Design review of a minibinder against an HTH merR-type domain-containing protein

The target was an HTH merR-type domain-containing protein, possibly represented by a single domain.

Target sequence: MNYTIKQMAEMSGVSARTLRFYDERSLLKPAFLSEAGYRIYTEKEIDRLQQILLYRSLGLPLRTIKEMVDRPDEKIQATLIEQKVQLKQKRQELDQLLNVLEDTLRYYQGEINMTNEEKFQTFKAEKLAENEAQYGTEIREHYGTEAVAASNEKWQGMREADYQKMQGIEAELLEKLSDYLATPNQQLGKEIAALHKAWLLFSWKEYSSAAHKGLSEMYLADERFTRYYDEKSGIGATEALYQIIQQYA

Starting binder sequence: DDDDEDFDFIEEELSDEFREALERVKDPEKKRIAIQILLAADPQGFGSPEVFEAVEEFFRRKGLIPR

Here is the predicted structure of the unmutated complex.
């Protein structure tokens, strides 16, 4: 059965503009053009769009989805395994936040005498460490060494190592930023700027001081970004980070 | 893994107004900085509308794109 771009959009919930973009980027091309030049899609294109939308719903980036749909071999399995690990990590972080929230509620009800620092520092650090150890064990048990070793061990190992390194840099940055709020000093400020730069280079091919400073202005200008560092490193952390980047970037 | 290639996929997740405003930026340095800030705001490329709305508001406030 033949479908117009409008019918595809109505059936899938994807806008016609998005479908044109998918055509332009060769992510999803129509089967043919009608005599009037309209894009025409068939069941093959519906199946491909459904696959694209499934991977979108799993949180995969569009560039990764294109690679998976164009070459469905071992890359799909490795990519889905990595995404499953990331989703499990997010679940653990949410569980830790819920536990902190539950403890905070008991504190305000007079059941638990804890400092705010004890609630966030000790509880968060212990739960995160336990969950990371558990995840590492589950990855090896779930995927099996033979499946990982056979085809994509080098590629999967390199991607996993880069992700772990990026997370480690961010964790050190957040810890040092918390220390800086307690005891500001020039050496620590320089270390924080260098760590944030190293973290950005996972997203940036080339470092730009102007872009780094602009990013820090954005962090401070909008509450949606300010919340991230202030919640993780302490009230005033985003402003401190902004000042540090403006001075040392 | 070119920054321009990564931006092409982020561009699809932007509002029509935001994307058109970015396309009108003629200064190549300003455009490059804007792209780098967008890439850093969504480092895994999940395309959060809330994140991109915050970036758009910031760019308009700073005059990087027109109001």
């Amino acid at each position: 059965m033949n479908y117009t771009i409008k019918q595809m959009a109505e059936m899938s919930g994807v806008s016609a503009r998005t479908l044109r973009f998918y055509d332009e980027r060769s992510l999803l091309k129509p089967a043919f053009l009608s005599e009037a030049g309209y894009r025409i899609y068939t069941e093959k294109e519906i199946d491909r769009l459904q696959q694209i939308l499934l991977y979108r719903s799993l949180g995969l980036p569009l560039r990764t989805i294109k690679e998976m749909v164009d070459r469905p071999d071992e890359k799909i399995q490795a990519t889905l395994i990595e995404q499953k690990v990331q989703l499990k990590q997010k679940r653990q972080e949410l569980d830790q936040l819920l536990n902190v929230l539950e403890d905070t509620l008991r504190y305000y009800q007079g059941e638990i005498n804890m400092t705010n620092e004890e609630k966030f520092q000790t509880f968060k650090a212990e739960k995160l460490a336990e969950n990371e150890a558990q995840y590492g064990t589950e990855i090896r048990e779930h995927y099996g060494t033979e499946a990982v070793a056979a085809s994509n061990e080098k590629w999967q190992g390199m991607r996993e190592a880069d992700y772990q390194k990026m997370q480690g840099i961010e964790a050190e940055l957040l810890e040092k930023l918390s220390d800086y709020l307690a005891t500001p000093n020039q050496q620590l400020g320089k270390e924080i700027a260098a760590l944030h730069k190293a973290w950005l280079l996972f997203s940036w091919k080339e470092y730009s001081s102007a872009a780094h400073k602009g990013l820090s202005e954005m962090y401070l200008a909008d509450e949606r970004f300010t919340r991230y560092y202030d919640e993780k490193s302490g009230i005033g952390a985003t402003e401190a980070l902004y000042q540090i980047i403006q001075q040392y970037a | 893994d070119d920054d321009d290639e990564d931006f092409d996929f982020i561009e699809e997740e932007l509002s029509d107004e935001f994307r058109e405003a970015l396309e009108r930026v003629k200064d190549p340095e300003k455009k490059r900085i804007a792209i780098q800030i967008l890439l850093a705001a969504d480092p895994q490329g999940f395309g959060s509308p809330e994140v991109f709305e915050a970036v758009e508001e910031f760019f308009r406030r700073k005059g990087l794109i027109p109001r």

All structures and binding effects described here were predicted by computation, and none was measured in a laboratory.

The first mutant carried Q36W, in the binder's third helix. Gln36 lay against the target's Trp204 and Ala211, with a hydrogen bond from its own backbone to Trp204 and another to the backbone of the target's Glu206. The mutant scored below the parent sequence, at this point the starting design, and was dropped. No reliable bound arrangement was predicted for it. A broad, rigid indole probably could not follow the path of the slender glutamine or reach the same backbone partner.

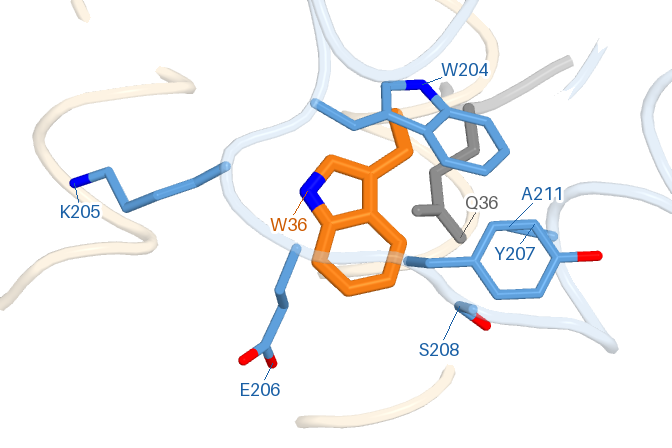
Q36W beside the target's Trp204, Glu206 and Ala211, with the old side chain in gray, the new one in orange and target residues in blue. The close-ups each come from a single predicted structure, whose polar contacts are dashed; a bond that most other predictions lack is treated as absent in the text.

One turn along the same helix, A40F replaced an alanine that rested on the target's Trp204 and Leu215. This swap scored below the parent sequence too, and the model could not place the binder with confidence. Both neighbors are hydrophobic, so the likely trouble was size: where a methyl group already reaches the target, a phenyl ring may hold the helix away from it.

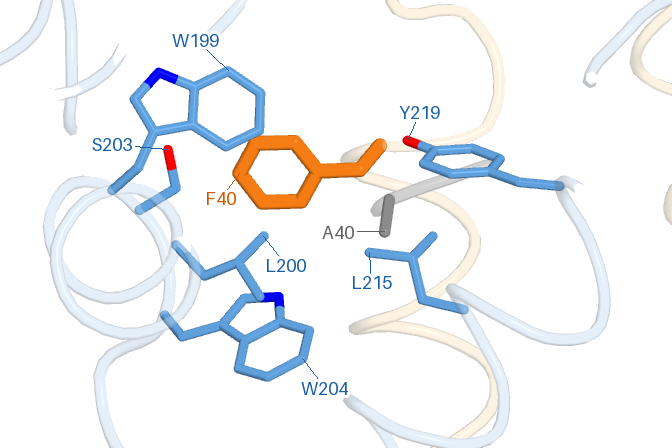
A40F among the target's Trp199, Leu200, Trp204 and Leu215.

E50P changed a glutamate in the binder's fourth helix that leaned on the target's Arg224. The mutant scored about level with the parent sequence and was not kept. Pro50 formed a hydrogen bond to Arg224 through its backbone, while the binder shifted and its Arg61 lost a hydrogen bond to the backbone of the target's Ala221. The gain and loss may have offset each other, and the position lies near the start of the helix, where proline is most easily accommodated.

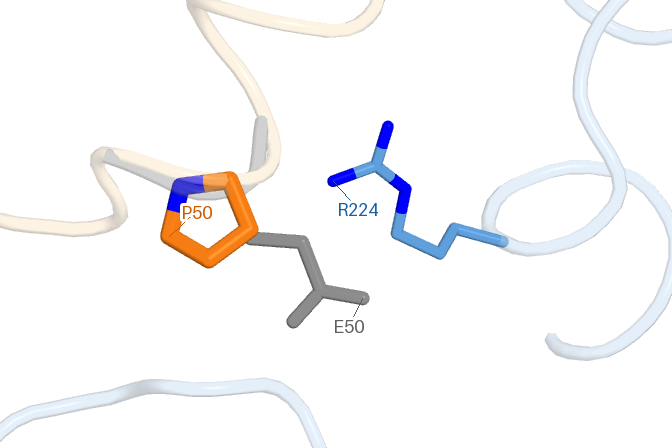
E50P near the target's Arg224, with the old binder superimposed on the new pose.

Farther down the fourth helix, F58N removed an aromatic ring that covered the target's Glu217, Met218 and Ala221. The resulting score fell below that of the parent sequence, and the swap was discarded. The predicted docking became uncertain. Asparagine is short and polar, and it presumably left bare the nonpolar patch formed by the methionine, the alanine and the stem of the glutamate.

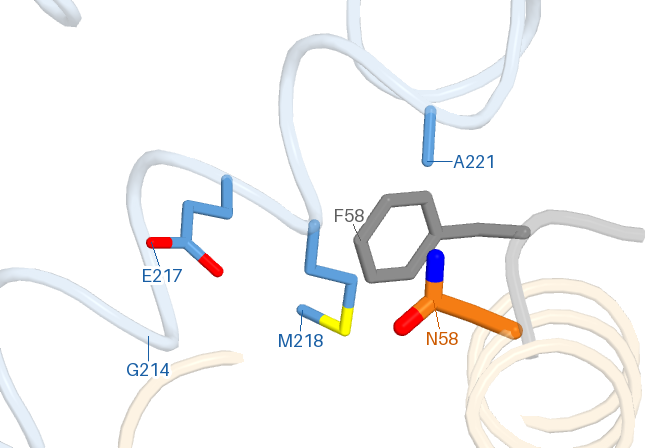
F58N facing the target's Glu217, Met218 and Ala221.

Q36I returned to the binder glutamine that touched the target's Trp204 and Ala211 and hydrogen-bonded to Trp204 and the Glu206 backbone. Isoleucine scored below the parent sequence, again without a trustworthy complex. It branches close to the backbone and has no polar tip. Taken with the tryptophan result, this suggested that hydrophobic bulk was no substitute for a flexible side chain able to donate a hydrogen bond.

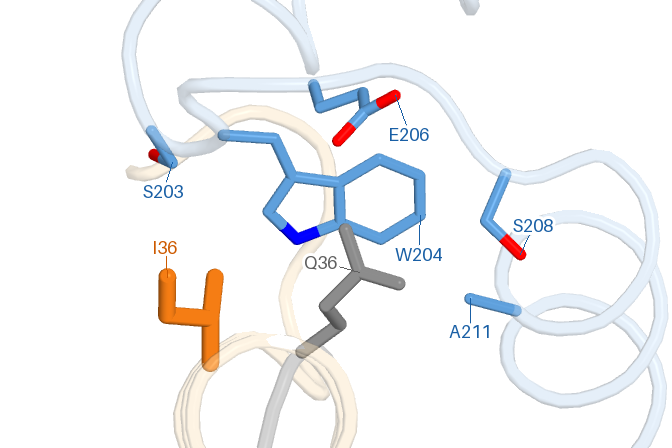
Q36I overlaid on the parent's pose, near the target's Trp204, Glu206 and Ala211.

A54D put a carboxylate in the fourth helix, where the binder's alanine had sat against the target's Arg224 and Phe225. This mutant came in below the parent sequence, and its position on the target was left unresolved. Although the arginine might have offered a salt bridge, the new charge would also have faced an aromatic ring and lain near the target's Asp222. The cost of shedding water and approaching another acid plausibly outweighed any attraction.

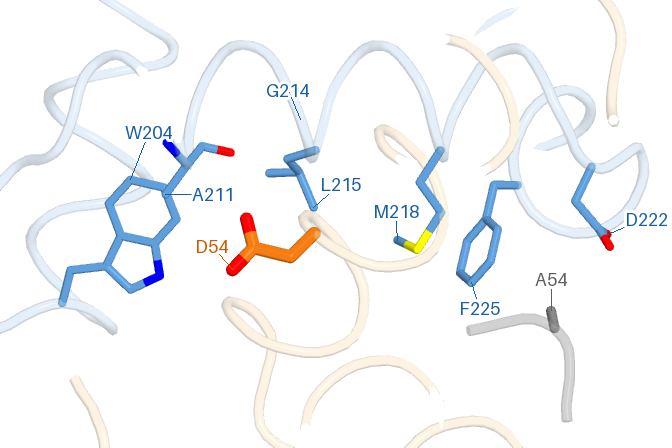
A54D overlaid on the parent's pose, with the target's Met218, Asp222 and Phe225.

E57P, also in the fourth helix, replaced a glutamate that formed a salt bridge with the target's Arg224 but sat close to the like charge of its Asp222. The score was essentially unchanged, and the parent sequence stayed. Pro57 made no lasting contact with the target, the binder moved, and its Arg61 again lost the bond to the target's Ala221 backbone. Removing an attraction and a repulsion together may have come out even, though the contacts did not explain why a proline inside a helix cost so little.

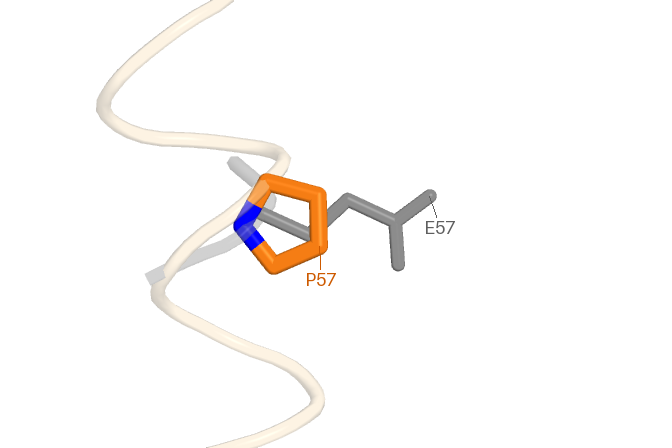
E57P, with the old binder superimposed on the new pose and no target residue near enough to be drawn.

A41K lengthened a third-helix alanine that only grazed the target's Met218 and Phe225. It scored below the parent sequence and yielded no dependable model of the complex. Slight contact did not necessarily mean spare room. The position faced nonpolar side chains, where a lysine would probably have been crowded and its charge poorly compensated.

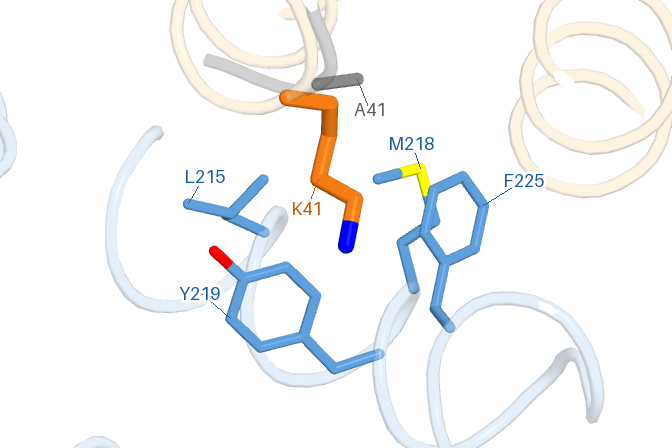
A41K overlaid on the parent's pose, among the target's Leu215, Met218, Tyr219 and Phe225.

A41D tried the opposite charge at the same binder alanine, on the fringe of the target's Met218 and Phe225. Aspartate likewise scored below the parent sequence, with no settled binding mode. Since a long base and a short acid had both fared poorly, the simplest inference was that this nonpolar spot disfavored charge of either sign, although it might also have had room for little more than alanine.

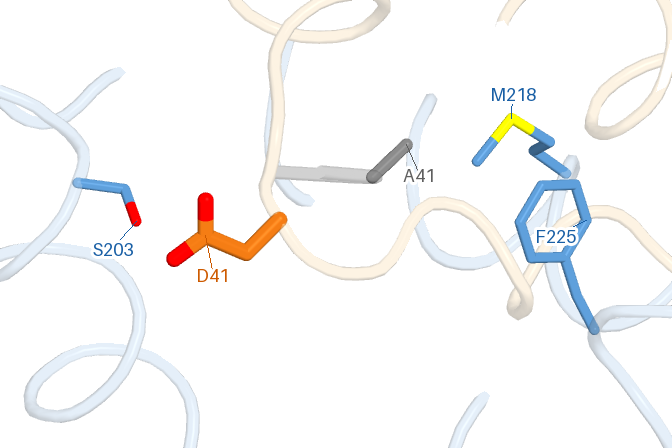
A41D overlaid on the parent's pose, near the target's Met218 and Phe225.

A54Y placed an aromatic ring where the binder's Ala54 met the target's Arg224 and Phe225. The swap left the design scoring below the parent sequence, and the prediction gave no convincing placement. Tyrosine can in principle stack with either neighbor, but its long, inflexible ring and polar hydroxyl may have been a poor match for the space between the two helical surfaces.

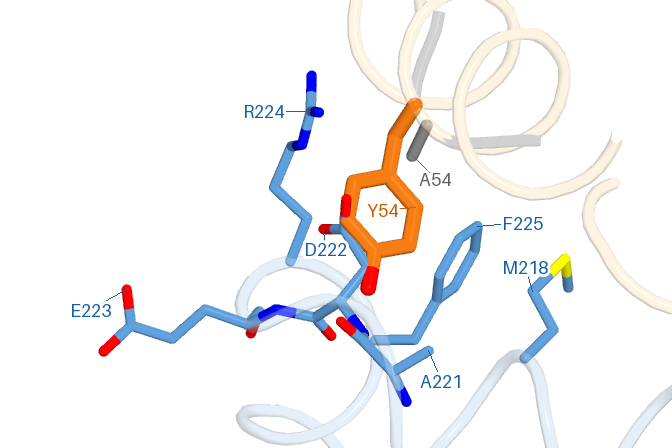
A54Y overlaid on the parent's pose, with the target's Asp222, Arg224 and Phe225.

P43V replaced a proline at the end of the binder's third helix that touched the target's Trp199. This mutant scored above the parent sequence and took its place. Val43 kept the contact with Trp199, but the binder settled differently, and the neighboring Gln44 now lay against the target's Trp199 and Tyr219 and hydrogen-bonded to that tyrosine. The benefit therefore seemed largely indirect. Valine preserved a small nonpolar contact while lifting proline's backbone restraint, which may have let the next residue reach the aromatic cluster.

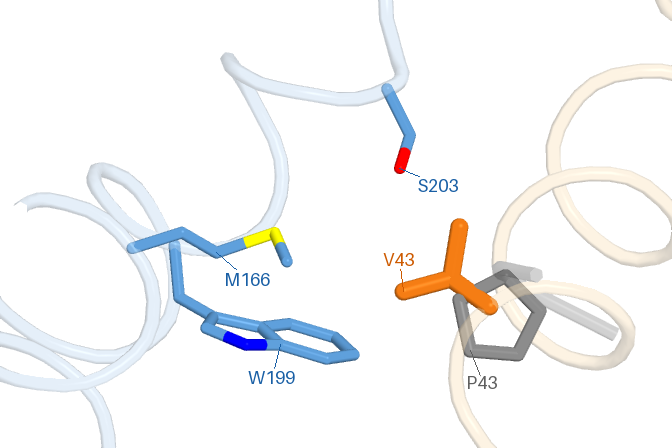
P43V with the target's Met166, Trp199 and Ser203.

On the new parent, Q36K exchanged the binder glutamine that engaged the target's Trp204, Glu206 and Ala211 for lysine. It scored neither above nor below the parent sequence to any clear degree, so glutamine was retained. Lys36 preserved the hydrogen bonds to Trp204 and the Glu206 backbone, still lay against Trp204 and Ala211, and also touched the target's Ser208. The binder shifted, bringing its Ala41 onto the target's Phe225. Unlike tryptophan and isoleucine, which had been tested on the earlier parent, lysine shares glutamine's unbranched stem and donor tip, which probably explained why it was tolerated.

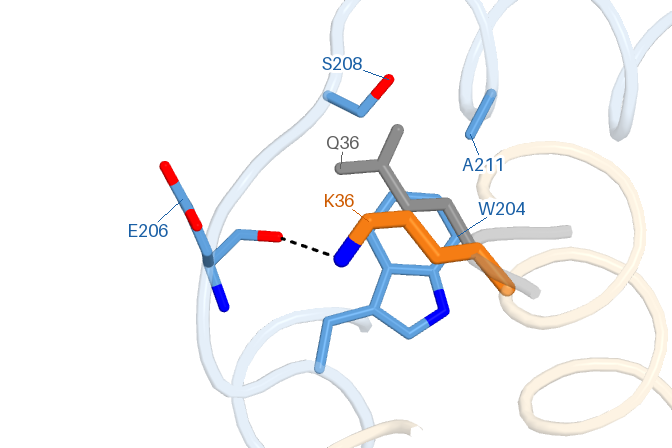
Q36K with the target's Trp204, Glu206, Ser208 and Ala211.

A54L revisited the fourth-helix alanine, which in this parent touched only the target's Phe225. Leucine scored above the parent sequence and was carried forward alongside Val43. It spread across the target's Asp222, Arg224 and Phe225. In the binder's first helix, Phe9 also gained contact with the target's Phe21, and Glu12 formed a salt bridge with the target's Arg17. Leucine apparently filled the available space without aspartate's charge or tyrosine's rigid bulk, although those two swaps had been made before P43V altered the pose.

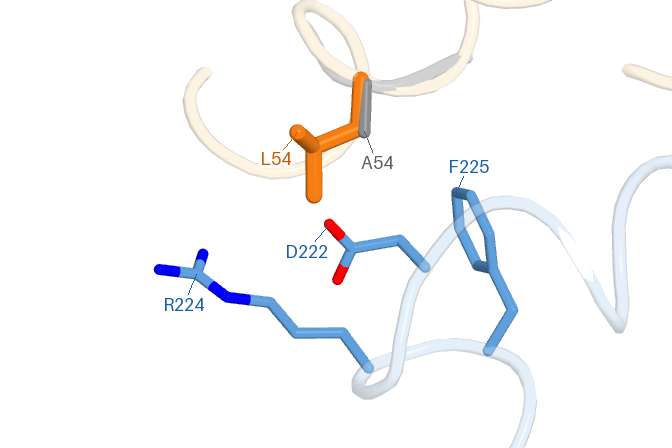
A54L against the target's Asp222, Arg224 and Phe225.

D42P changed an aspartate late in the binder's third helix that had no persistent contact with the target. The mutant scored far below the parent sequence and was set aside. No credible complex emerged, and there was no direct contact whose loss could account for that. Proline lacks a backbone NH and restricts the chain, so it may have distorted the turn that presented the binder's Val43 and Gln44.

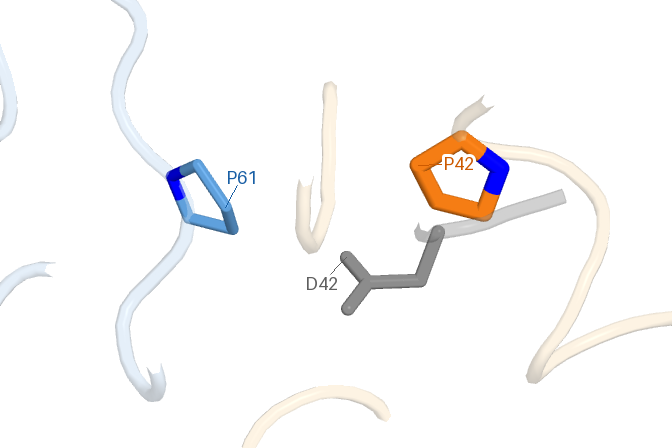
D42P overlaid on the parent's pose, with the target's Pro61.

V51H introduced an imidazole in the fourth helix, where the binder's valine rested on the target's Phe225. With a score above that of the parent sequence, this mutant became the next parent, keeping Val43 and Leu54. His51 still lay against Phe225. Elsewhere, the binder's Val43 reached the target's Met166 and its Phe46 reached the target's Tyr219, while its Glu12 stopped packing against the target's Thr18. A flat ring may have suited Phe225 better and helped seat the nearby loop, but the unchanged partner at position 51 did not itself explain the gain.

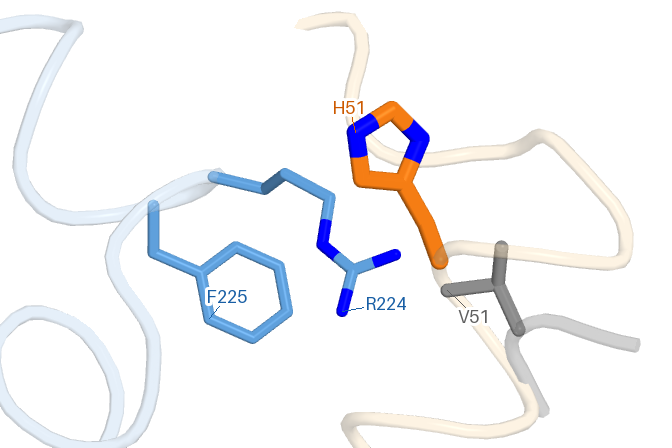
V51H beside the target's Arg224 and Phe225.

Q44M swapped an amide for a thioether at the end of the third helix. By now the binder's Gln44 nestled against the target's Trp199, Tyr219 and Tyr228 and hydrogen-bonded to its Tyr219 and Tyr229. Methionine scored far below the parent sequence and was not adopted. It touched all of these aromatic residues but made neither hydrogen bond. The binder's Phe46 also lost contact with Tyr219, and its Asp3 lost a bond to the backbone of the target's Lys205. Because the local packing survived, the missing polar bonds were the likeliest cause: this aromatic pocket seemed to need a partner for its tyrosine hydroxyls.

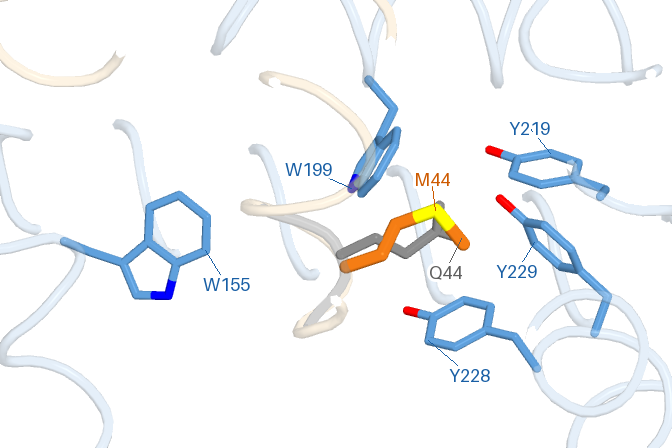
Q44M among the target's Trp199, Tyr219, Tyr228 and Tyr229.

F46Y added a hydroxyl in the loop between the binder's third and fourth helices, where Phe46 pressed against the target's Tyr219, Phe225 and Tyr228. The score dropped far below that of the parent sequence, which remained in place. Tyr46 stayed on Phe225 and Tyr228 and hydrogen-bonded to the Phe225 backbone, and the binder's Asp2 gained a salt bridge with the target's Lys205, but the ring no longer met Tyr219. Accommodating the hydroxyl probably drew the ring out of its best position, at a cost the new polar contacts did not repay.

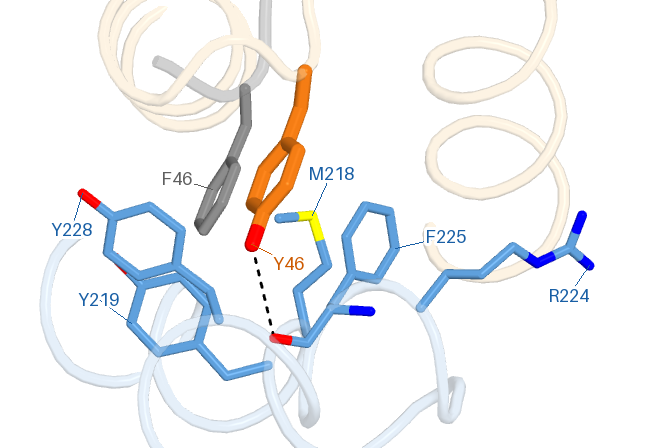
F46Y among the target's Tyr219, Phe225 and Tyr228.

The best design overall combined P43V, A54L and V51H. It scored far above the starting sequence, and its interface was predicted with confidence.

Final binder sequence: DDDDEDFDFIEEELSDEFREALERVKDPEKKRIAIQILLAADVQGFGSPEHFELVEEFFRRKGLIPR

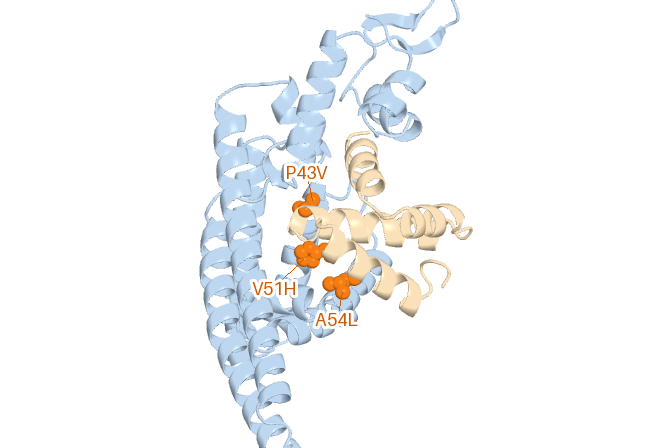
The whole final complex, with the target in pale blue, the binder in pale orange and the side chains that differ from the start as orange spheres.

Taken together, the predictions favored a binder whose third and fourth helices, with the loop between them, fitted closely over the target's aromatic and other nonpolar residues from Trp199 to Tyr229. Binder position 44 called for a hydrogen-bonding side chain, with glutamine serving the target's Tyr219 and Tyr229, whereas position 46 did best with a plain phenyl ring. Valine was preferred to proline at 43, against the target's Trp155, Met166 and Trp199. Around the target's Phe225, the favored binder residues were histidine at 51 and leucine at 54, and Phe58 supplied nonpolar cover for the target's Met218. Position 36 suited a slender hydrogen-bond donor, glutamine or lysine, and alanine remained the best residue tried at 40 and 41.

The binder's first helix added a second modelled patch, with Phe9 on the target's Phe21 and Leu62, and Asp6, Asp8 and Glu12 paired with the target's Arg63, Arg25 and Arg17, respectively, but no swap tested its importance. The binder's glutamates at 50 and 57 could each be replaced with little predicted effect. The predictions argued against large aromatic rings at binder positions 36, 40 and 54, isoleucine at 36, charge at 41, an acid at 54, proline at 42, a small polar residue at 58, loss of the amide at 44 and an added hydroxyl at 46.